A proline on a strand of the bacterial large ribosomal subunit protein uL23 marks the site considered here. Aromatic and aliphatic side chains cluster beside it, with acidic residues farther out. The binder is a 63-residue minibinder with two helices.

Target sequence: MKDARDIIIRPLISEKSSDLMEDSKYTFVVSGKANKIEIKRALEEIFEVKVEAVNTINYKGKRKRLGRYPEGKQPSWKKAVITLAEGSKPIELFENR

Starting binder: HEEEEEELRRMLRIIRPIIAFTLAMAPVIAQRPGGSIEEIIDIIEEALRVIERIIRRYEERNQ

A model of the two together, with the target as the first chain:
């Protein structure tokens, strides 16, 4: 298994992902090679939370007006939206505990 | 003036989780092999841009 910190690359912070936090959903940029099981275990290990679901989405960057021909670049990373289980603590640092 | 306080509280309720989540990730990135301060700064700047847009929307409603 890959190290948890190699799987979870960075948080994805946007107005949309911030709205999802109210629903206990957190969004990350993860390794393109990671599967949902690896993502779930990595997050549970790092943040000591309980993950109920992981949804991965291929991220392709901004939309192009000229989608008829290839742009020549595509990211090799995934967007992962995770859902915390009932009773899990949030992913946050403010309470020190 | 009560309505202004309620709008401010709502704004802070949206912003606080953004900050909390960003800060929770900082040690993860710092402990990673090859992790860098530049990555942490980039993530903070990304969070600040979202916060600025939220503040701008608050200001527009109160103008």
């Amino acid at each position: 298994m890959k190290d948890a910190r190699d799987i979870i690359i960075r948080p994805l912070i946007s107005e949309k992902s911030s709205d999802l936090m109210e629903d206990s959903k957190y969004t990350f940029v993860v390794s393109g090679k990671a599967n949902k099981i690896e993502i779930k275990r990595a997050l549970e290990e790092i943040f000591e939370v309980k993950v109920e679901a992981v949804n991965t989405i291929n991220y392709k960057g901004k939309r192009k007006r000229l989608g008829r021909y290839p742009e020549g670049k595509q990211p090799s990373w995934k967007k992962a939206v995770i859902t915390l289980a009932e009773g899990s603590k949030p992913i946050e640092l403010f309470e020190n505990r | 003036h009560e309505e202004e306080e309620e709008e401010l509280r709502r704004m802070l309720r949206i912003i606080r989780p953004i900050i909390a989540f960003t800060l929770a990730m900082a040690p993860v990135i710092a402990q990673r092999p090859g992790g860098s301060i530049e990555e942490i700064i980039d993530i903070i700047e990304e969070a600040l841009r979202v916060i600025e847009r939220i503040i701008r929307r608050y200001e527009e409603r109160n103008q």

The proline is the target's P11, touched by the binder's F21, M25 and I43. All structures and binding outcomes are computed judgments of a modelled interface, not measurements. Each mutant is compared with the parent, the best design so far, and replacements are always in the binder.

The first mutant combines P to V at position 17, F to H at 21, M to I at 25 and R to I at 57. In the parent, these residues respectively graze target M21; pack against target P11, M21, Y26, F28 and I91; contact target I8, R10, P11, F28 and F47; and pair with target E15. In the computational screen, the set is predicted to weaken binding sharply. No reliable complex emerges. Polar histidine amid hydrophobic neighbours is one plausible cause among several.

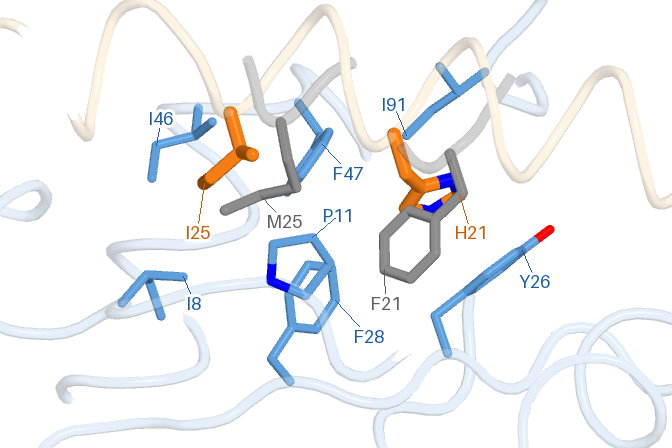
F21H and M25I near target P11, Y26, F28 and F47, with old side chains gray, new ones orange and target residues blue. Each close-up shows one of several predicted models, with close polar atoms joined by dashes; the text goes by what most predictions agree on, which may be fewer bonds.

I to Y at position 54 replaces a second-helix residue with no lasting target contact. Following this replacement, predicted binding is essentially unaltered, and the parent stays. The tyrosine hydrogen-bonds to target D19, a bond that may merely substitute for one with water.

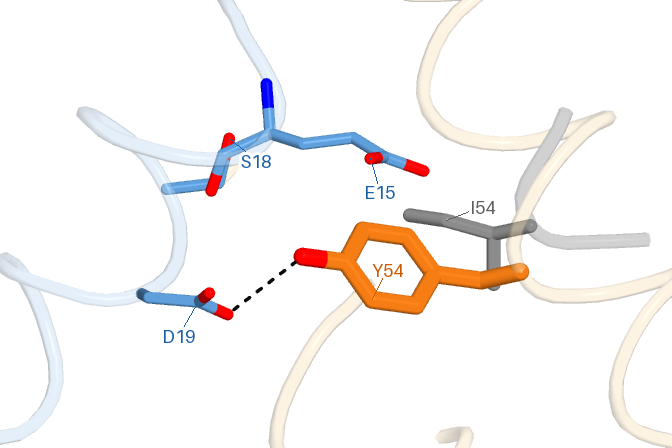
I54Y beside target E15, S18 and D19.

M to Y at position 25 alters the first-helix side chain lying against target P11, F28 and F47. Due to this replacement, the modelled interaction is severely undermined. The mutant cannot be placed with confidence, perhaps because the ring or its hydroxyl fits this largely nonpolar patch poorly.

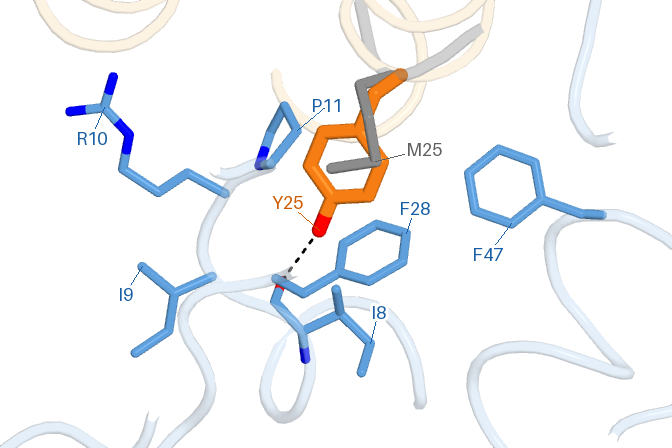
M25Y with target I8, P11, F28 and F47.

E to R at position 4 reverses a charge that makes no steady target contact. The replacement is predicted to leave binding about the same and is dropped. The arginine likewise finds no partner.

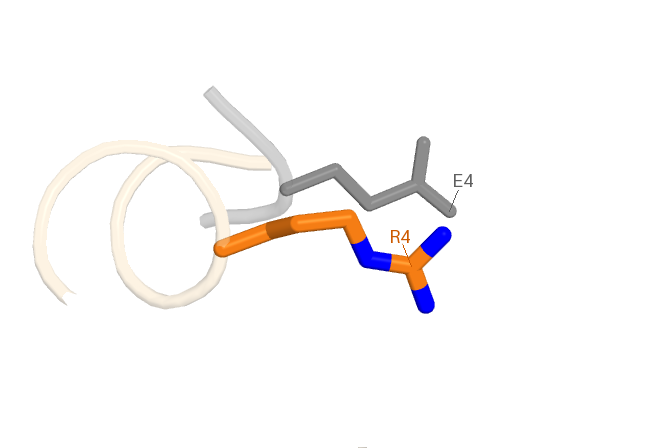
E4R, with no target residue close enough to draw.

The next mutant carries R to Q at positions 13 and 16, F to Y at 21 and R to S at 32. Binder R13 has no steady partner, R16 pairs with target E92 and E95, F21 fills the hydrophobic cluster, and R32 hydrogen-bonds to the backbone of target I8 and I9. Following these replacements, predicted binding is greatly reduced. No dependable arrangement is found, and the lost arginine bonds cannot be weighed separately from the added hydroxyl.

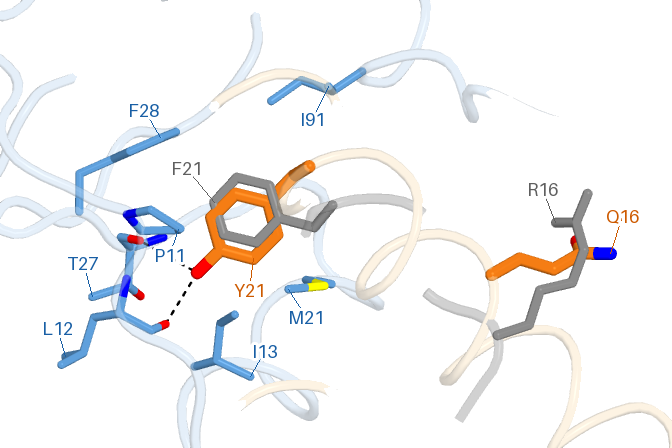
F21Y and R16Q with target P11, M21, F28 and I91.

T to H at position 22 enlarges a residue resting on target I13. Due to this replacement, the computed interaction is undermined. Histidine reaches target P11 as well as I13, but binder A24 loses target E92 and binder A47 loses target I13. The ring probably nudges both helices out of place.

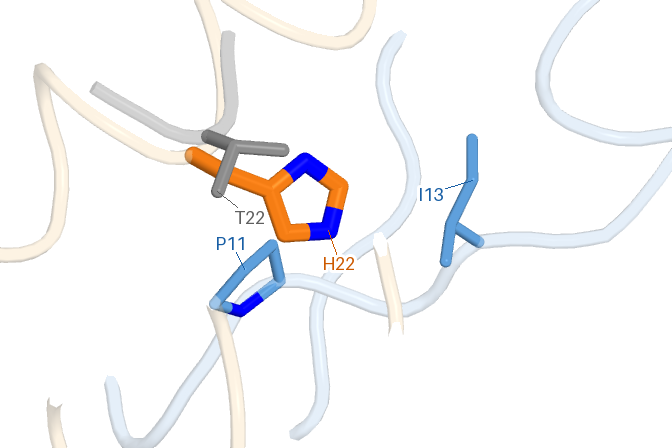
T22H beside target P11 and I13.

F to R at position 21 comes with A to F at 24, I to M at 43 and R to D at 57. The old residues touch, in order, the hydrophobic cluster, target E92, target R10 and P11, and target E15. The combination is predicted to weaken binding drastically. There is no trustworthy complex to inspect, but burying a charge and facing a glutamate with an aspartate could each be costly.

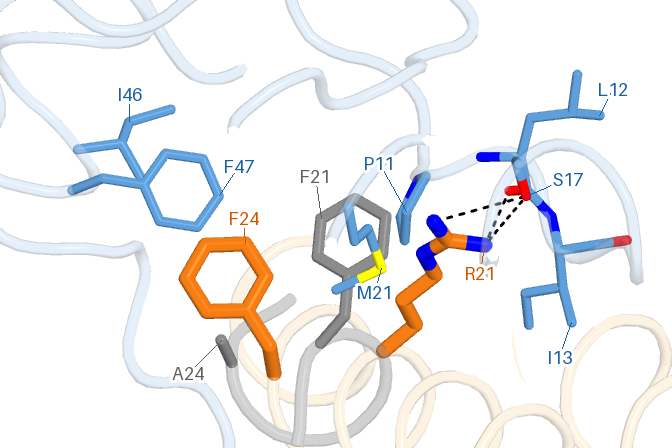
F21R and A24F with target P11, M21, I46 and F47.

M to F at position 25, in the patch by target F28 and F47, accompanies three replacements of noncontacting residues: H to N at 1, M to A at 11 and N to Q at 62. Following these, modelled binding is practically unaltered, and none is kept. Phenylalanine retains methionine's partners and adds target I9. A ring evidently fits, suggesting that tyrosine's difficulty lies in its hydroxyl.

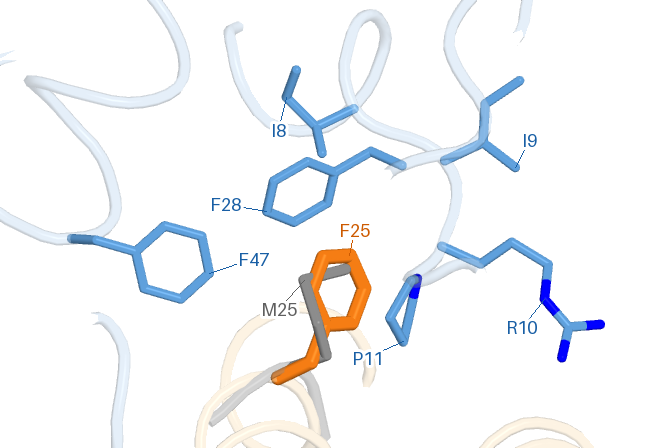
M25F with target I8, I9, P11, F28 and F47.

M to I at position 25 returns, now with V to L at 28, where valine rests on target I46 and F47. With this pair, the predicted interaction is largely undisturbed, so the parent stands. Isoleucine touches only target I8 and P11, while leucine meets target R5 and I46. New contacts from binder I14 and P17 may compensate. Isoleucine alone is therefore unlikely to explain the first mutant's result.

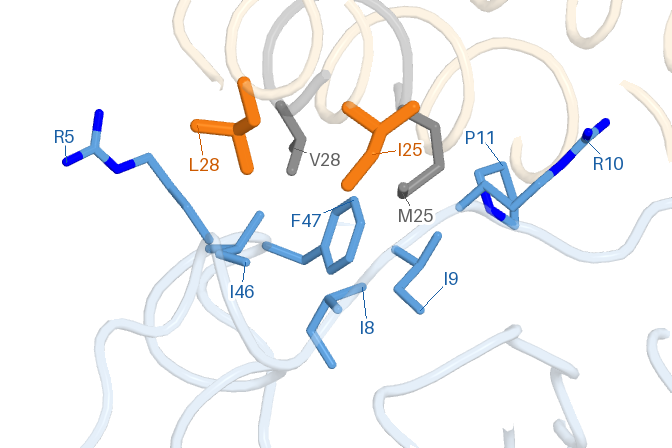
M25I and V28L with target R5, I8, P11, I46 and F47.

P to L at position 17 changes a first-helix residue that only brushes target M21. The replacement is predicted to strengthen binding, and this mutant becomes the parent. Leucine packs against that methionine, and binder R10 and R13 gain salt bridges to target E22, although a few packing contacts elsewhere lapse. Removing proline probably regularizes the helix while supplying a better hydrophobic partner.

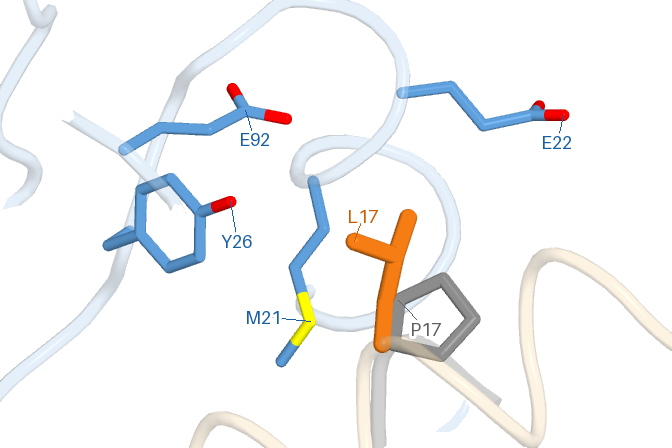
P17L near target M21, E22 and Y26.

R to K at position 10 is paired with V to H at 50. The arginine now bridges target D19 and E22, and the valine sits against target I13, S14 and E15. Following these replacements, predicted binding is steeply reduced. No convincing complex forms. Lysine preserves the charge, so crowding by histidine seems the likelier cause, though neither is tested alone.

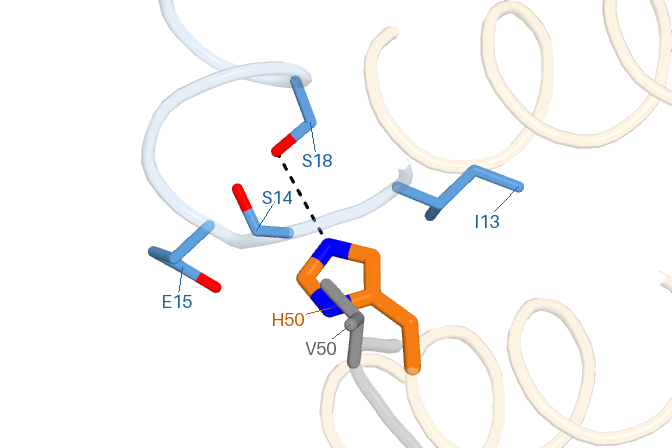
V50H with target I13, S14, E15 and S18.

I to Y at position 18 and M to V at 25 alter residues touching, respectively, target I13 and S18 and the patch around target F28. Due to the pair, the modelled interaction is badly undermined. The binder's placement becomes uncertain. Tyrosine may be too bulky for its spot, or valine too short.

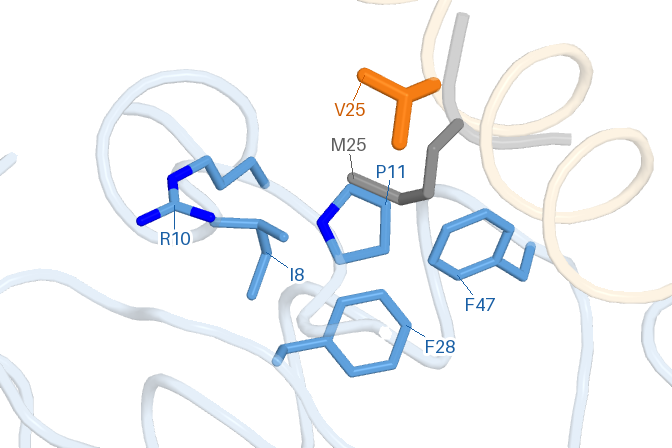
M25V with target I8, R10, P11, F28 and F47.

E to R at position 39 changes a second-helix residue that skims target I9. Binding is predicted to remain much the same, and the replacement is set aside. The arginine holds no steady contact, consistent with a peripheral position.

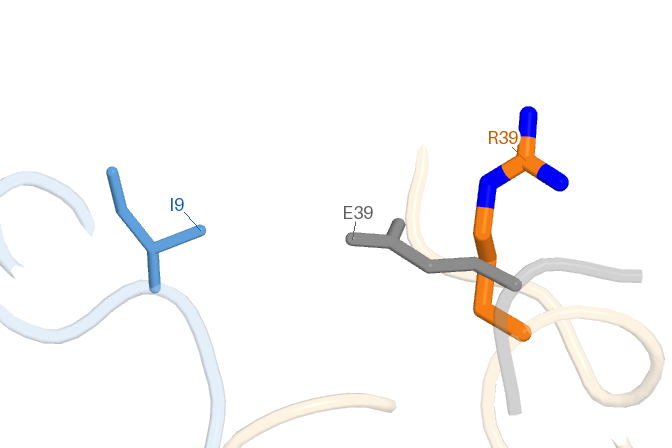
E39R near target I9.

M to P at position 25, against target R10, P11, F28 and F47, comes with P to V at 27, which has no steady partner. Following these replacements, computed binding is reduced. Proline keeps only target P11 and F47, valine gains nothing, and binder R13 and R32 each lose a polar link. Proline likely underfills the patch and may distort the helix.

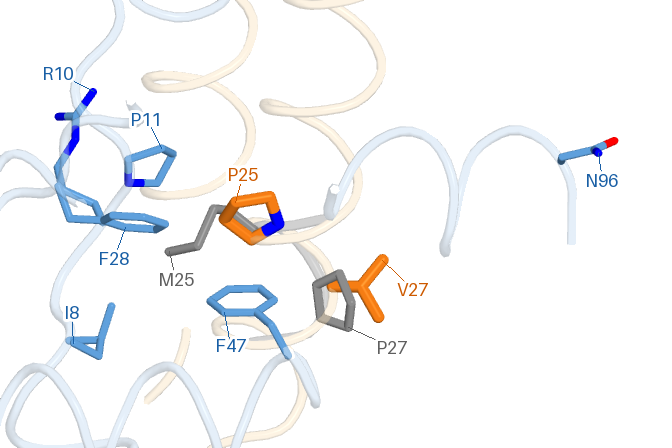
M25P and P27V with target P11, F28, F47 and N96.

E to R at the noncontacting position 4 is joined by P to E at 33, a loop residue grazing target D6. With both, the predicted interaction is essentially undisturbed, and neither is retained. The new side chains make no lasting contact and presumably face solvent.

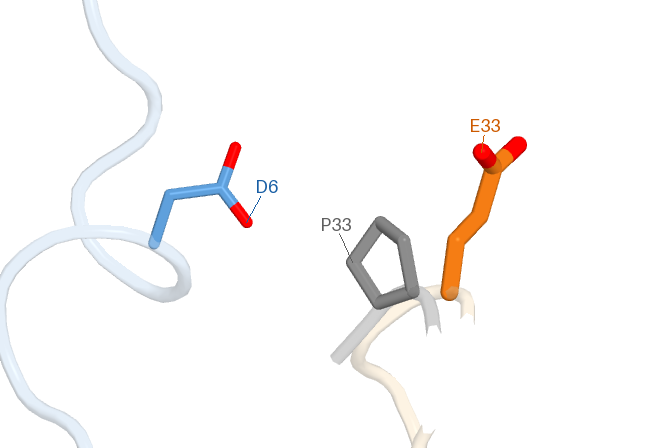
P33E near target D6.

A to G at position 20 and P to R at 27 replace one residue that just reaches target F94 and another without steady contact. The pair is predicted to strengthen binding and passes into the parent. Glycine forms a backbone hydrogen bond with target L93, arginine packs on that leucine, and binder F21 gains packing and a backbone bond with target I91. Losing a methyl may let this target loop approach, while losing proline may relax the helix; the two effects cannot be separated.

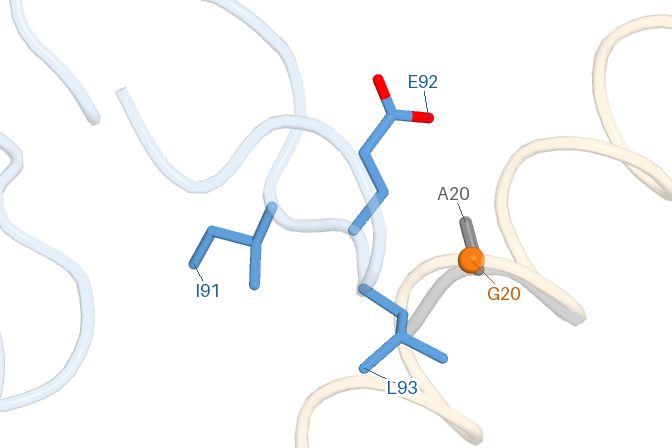
A20G beside target I91, E92 and L93.

Another mutant combines E to P at position 2, Q to E at 31, P to K at 33 and I to Y at 54. Of the old residues, only Q31 holds a contact, a backbone hydrogen bond with target R5. Following these replacements, predicted binding is enhanced, and all are kept. Binder E31 only grazes target R5, and P2 and K33 make no steady contact. Binder Y54 packs on target E15 and S18 and hydrogen-bonds to D19 and the E15 backbone. These contacts may help, but the same replacement alone was neutral in an earlier parent, so the credit stays with the set.

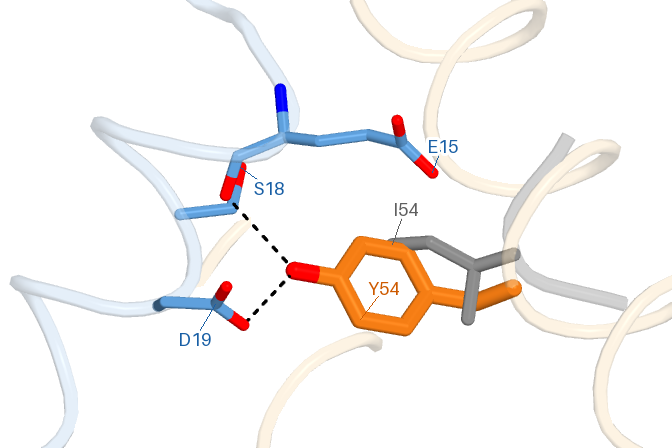
I54Y with target E15, S18 and D19.

This mutant is the best overall, with a confidently modelled interface and predicted binding far better than at the start. It carries P2, L17, G20, R27, E31, K33 and Y54.

Final binder: HPEEEEELRRMLRIIRLIIGFTLAMARVIAERKGGSIEEIIDIIEEALRVIERYIRRYEERNQ

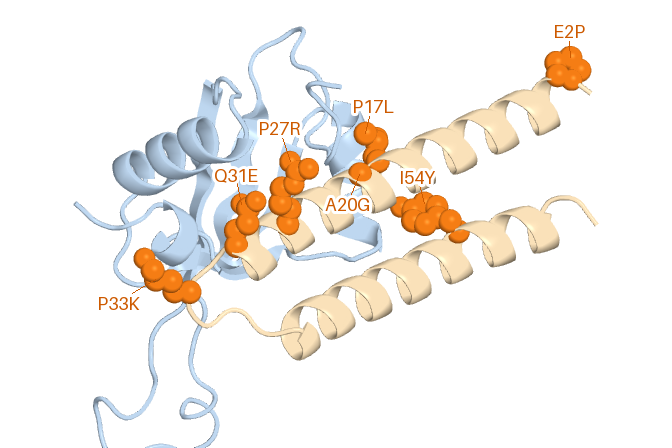
The final complex, with the target pale blue, the binder pale orange and side chains that differ from the start as orange spheres.

For this target, the predictions favor a hydrophobic centre on the binder's first helix: phenylalanine at 21 against target P11, Y26 and F28, a sizeable nonpolar residue such as methionine at 25 toward target F47, and leucine at 17 on target M21. Glycine at 20 with arginine at 27 suits the target loop around L93. At the rim, the best design has arginines at 10, 13 and 57 facing target D19, E22 and E15, arginine at 32 bonding to the target backbone, and tyrosine at 54 beside target D19. The predictions disfavor tyrosine at 25 and histidine at 22. Less certainly, since these changes come in combinations, they disfavor polar groups at 21, valine or proline at 25, and added bulk at 18 or 50.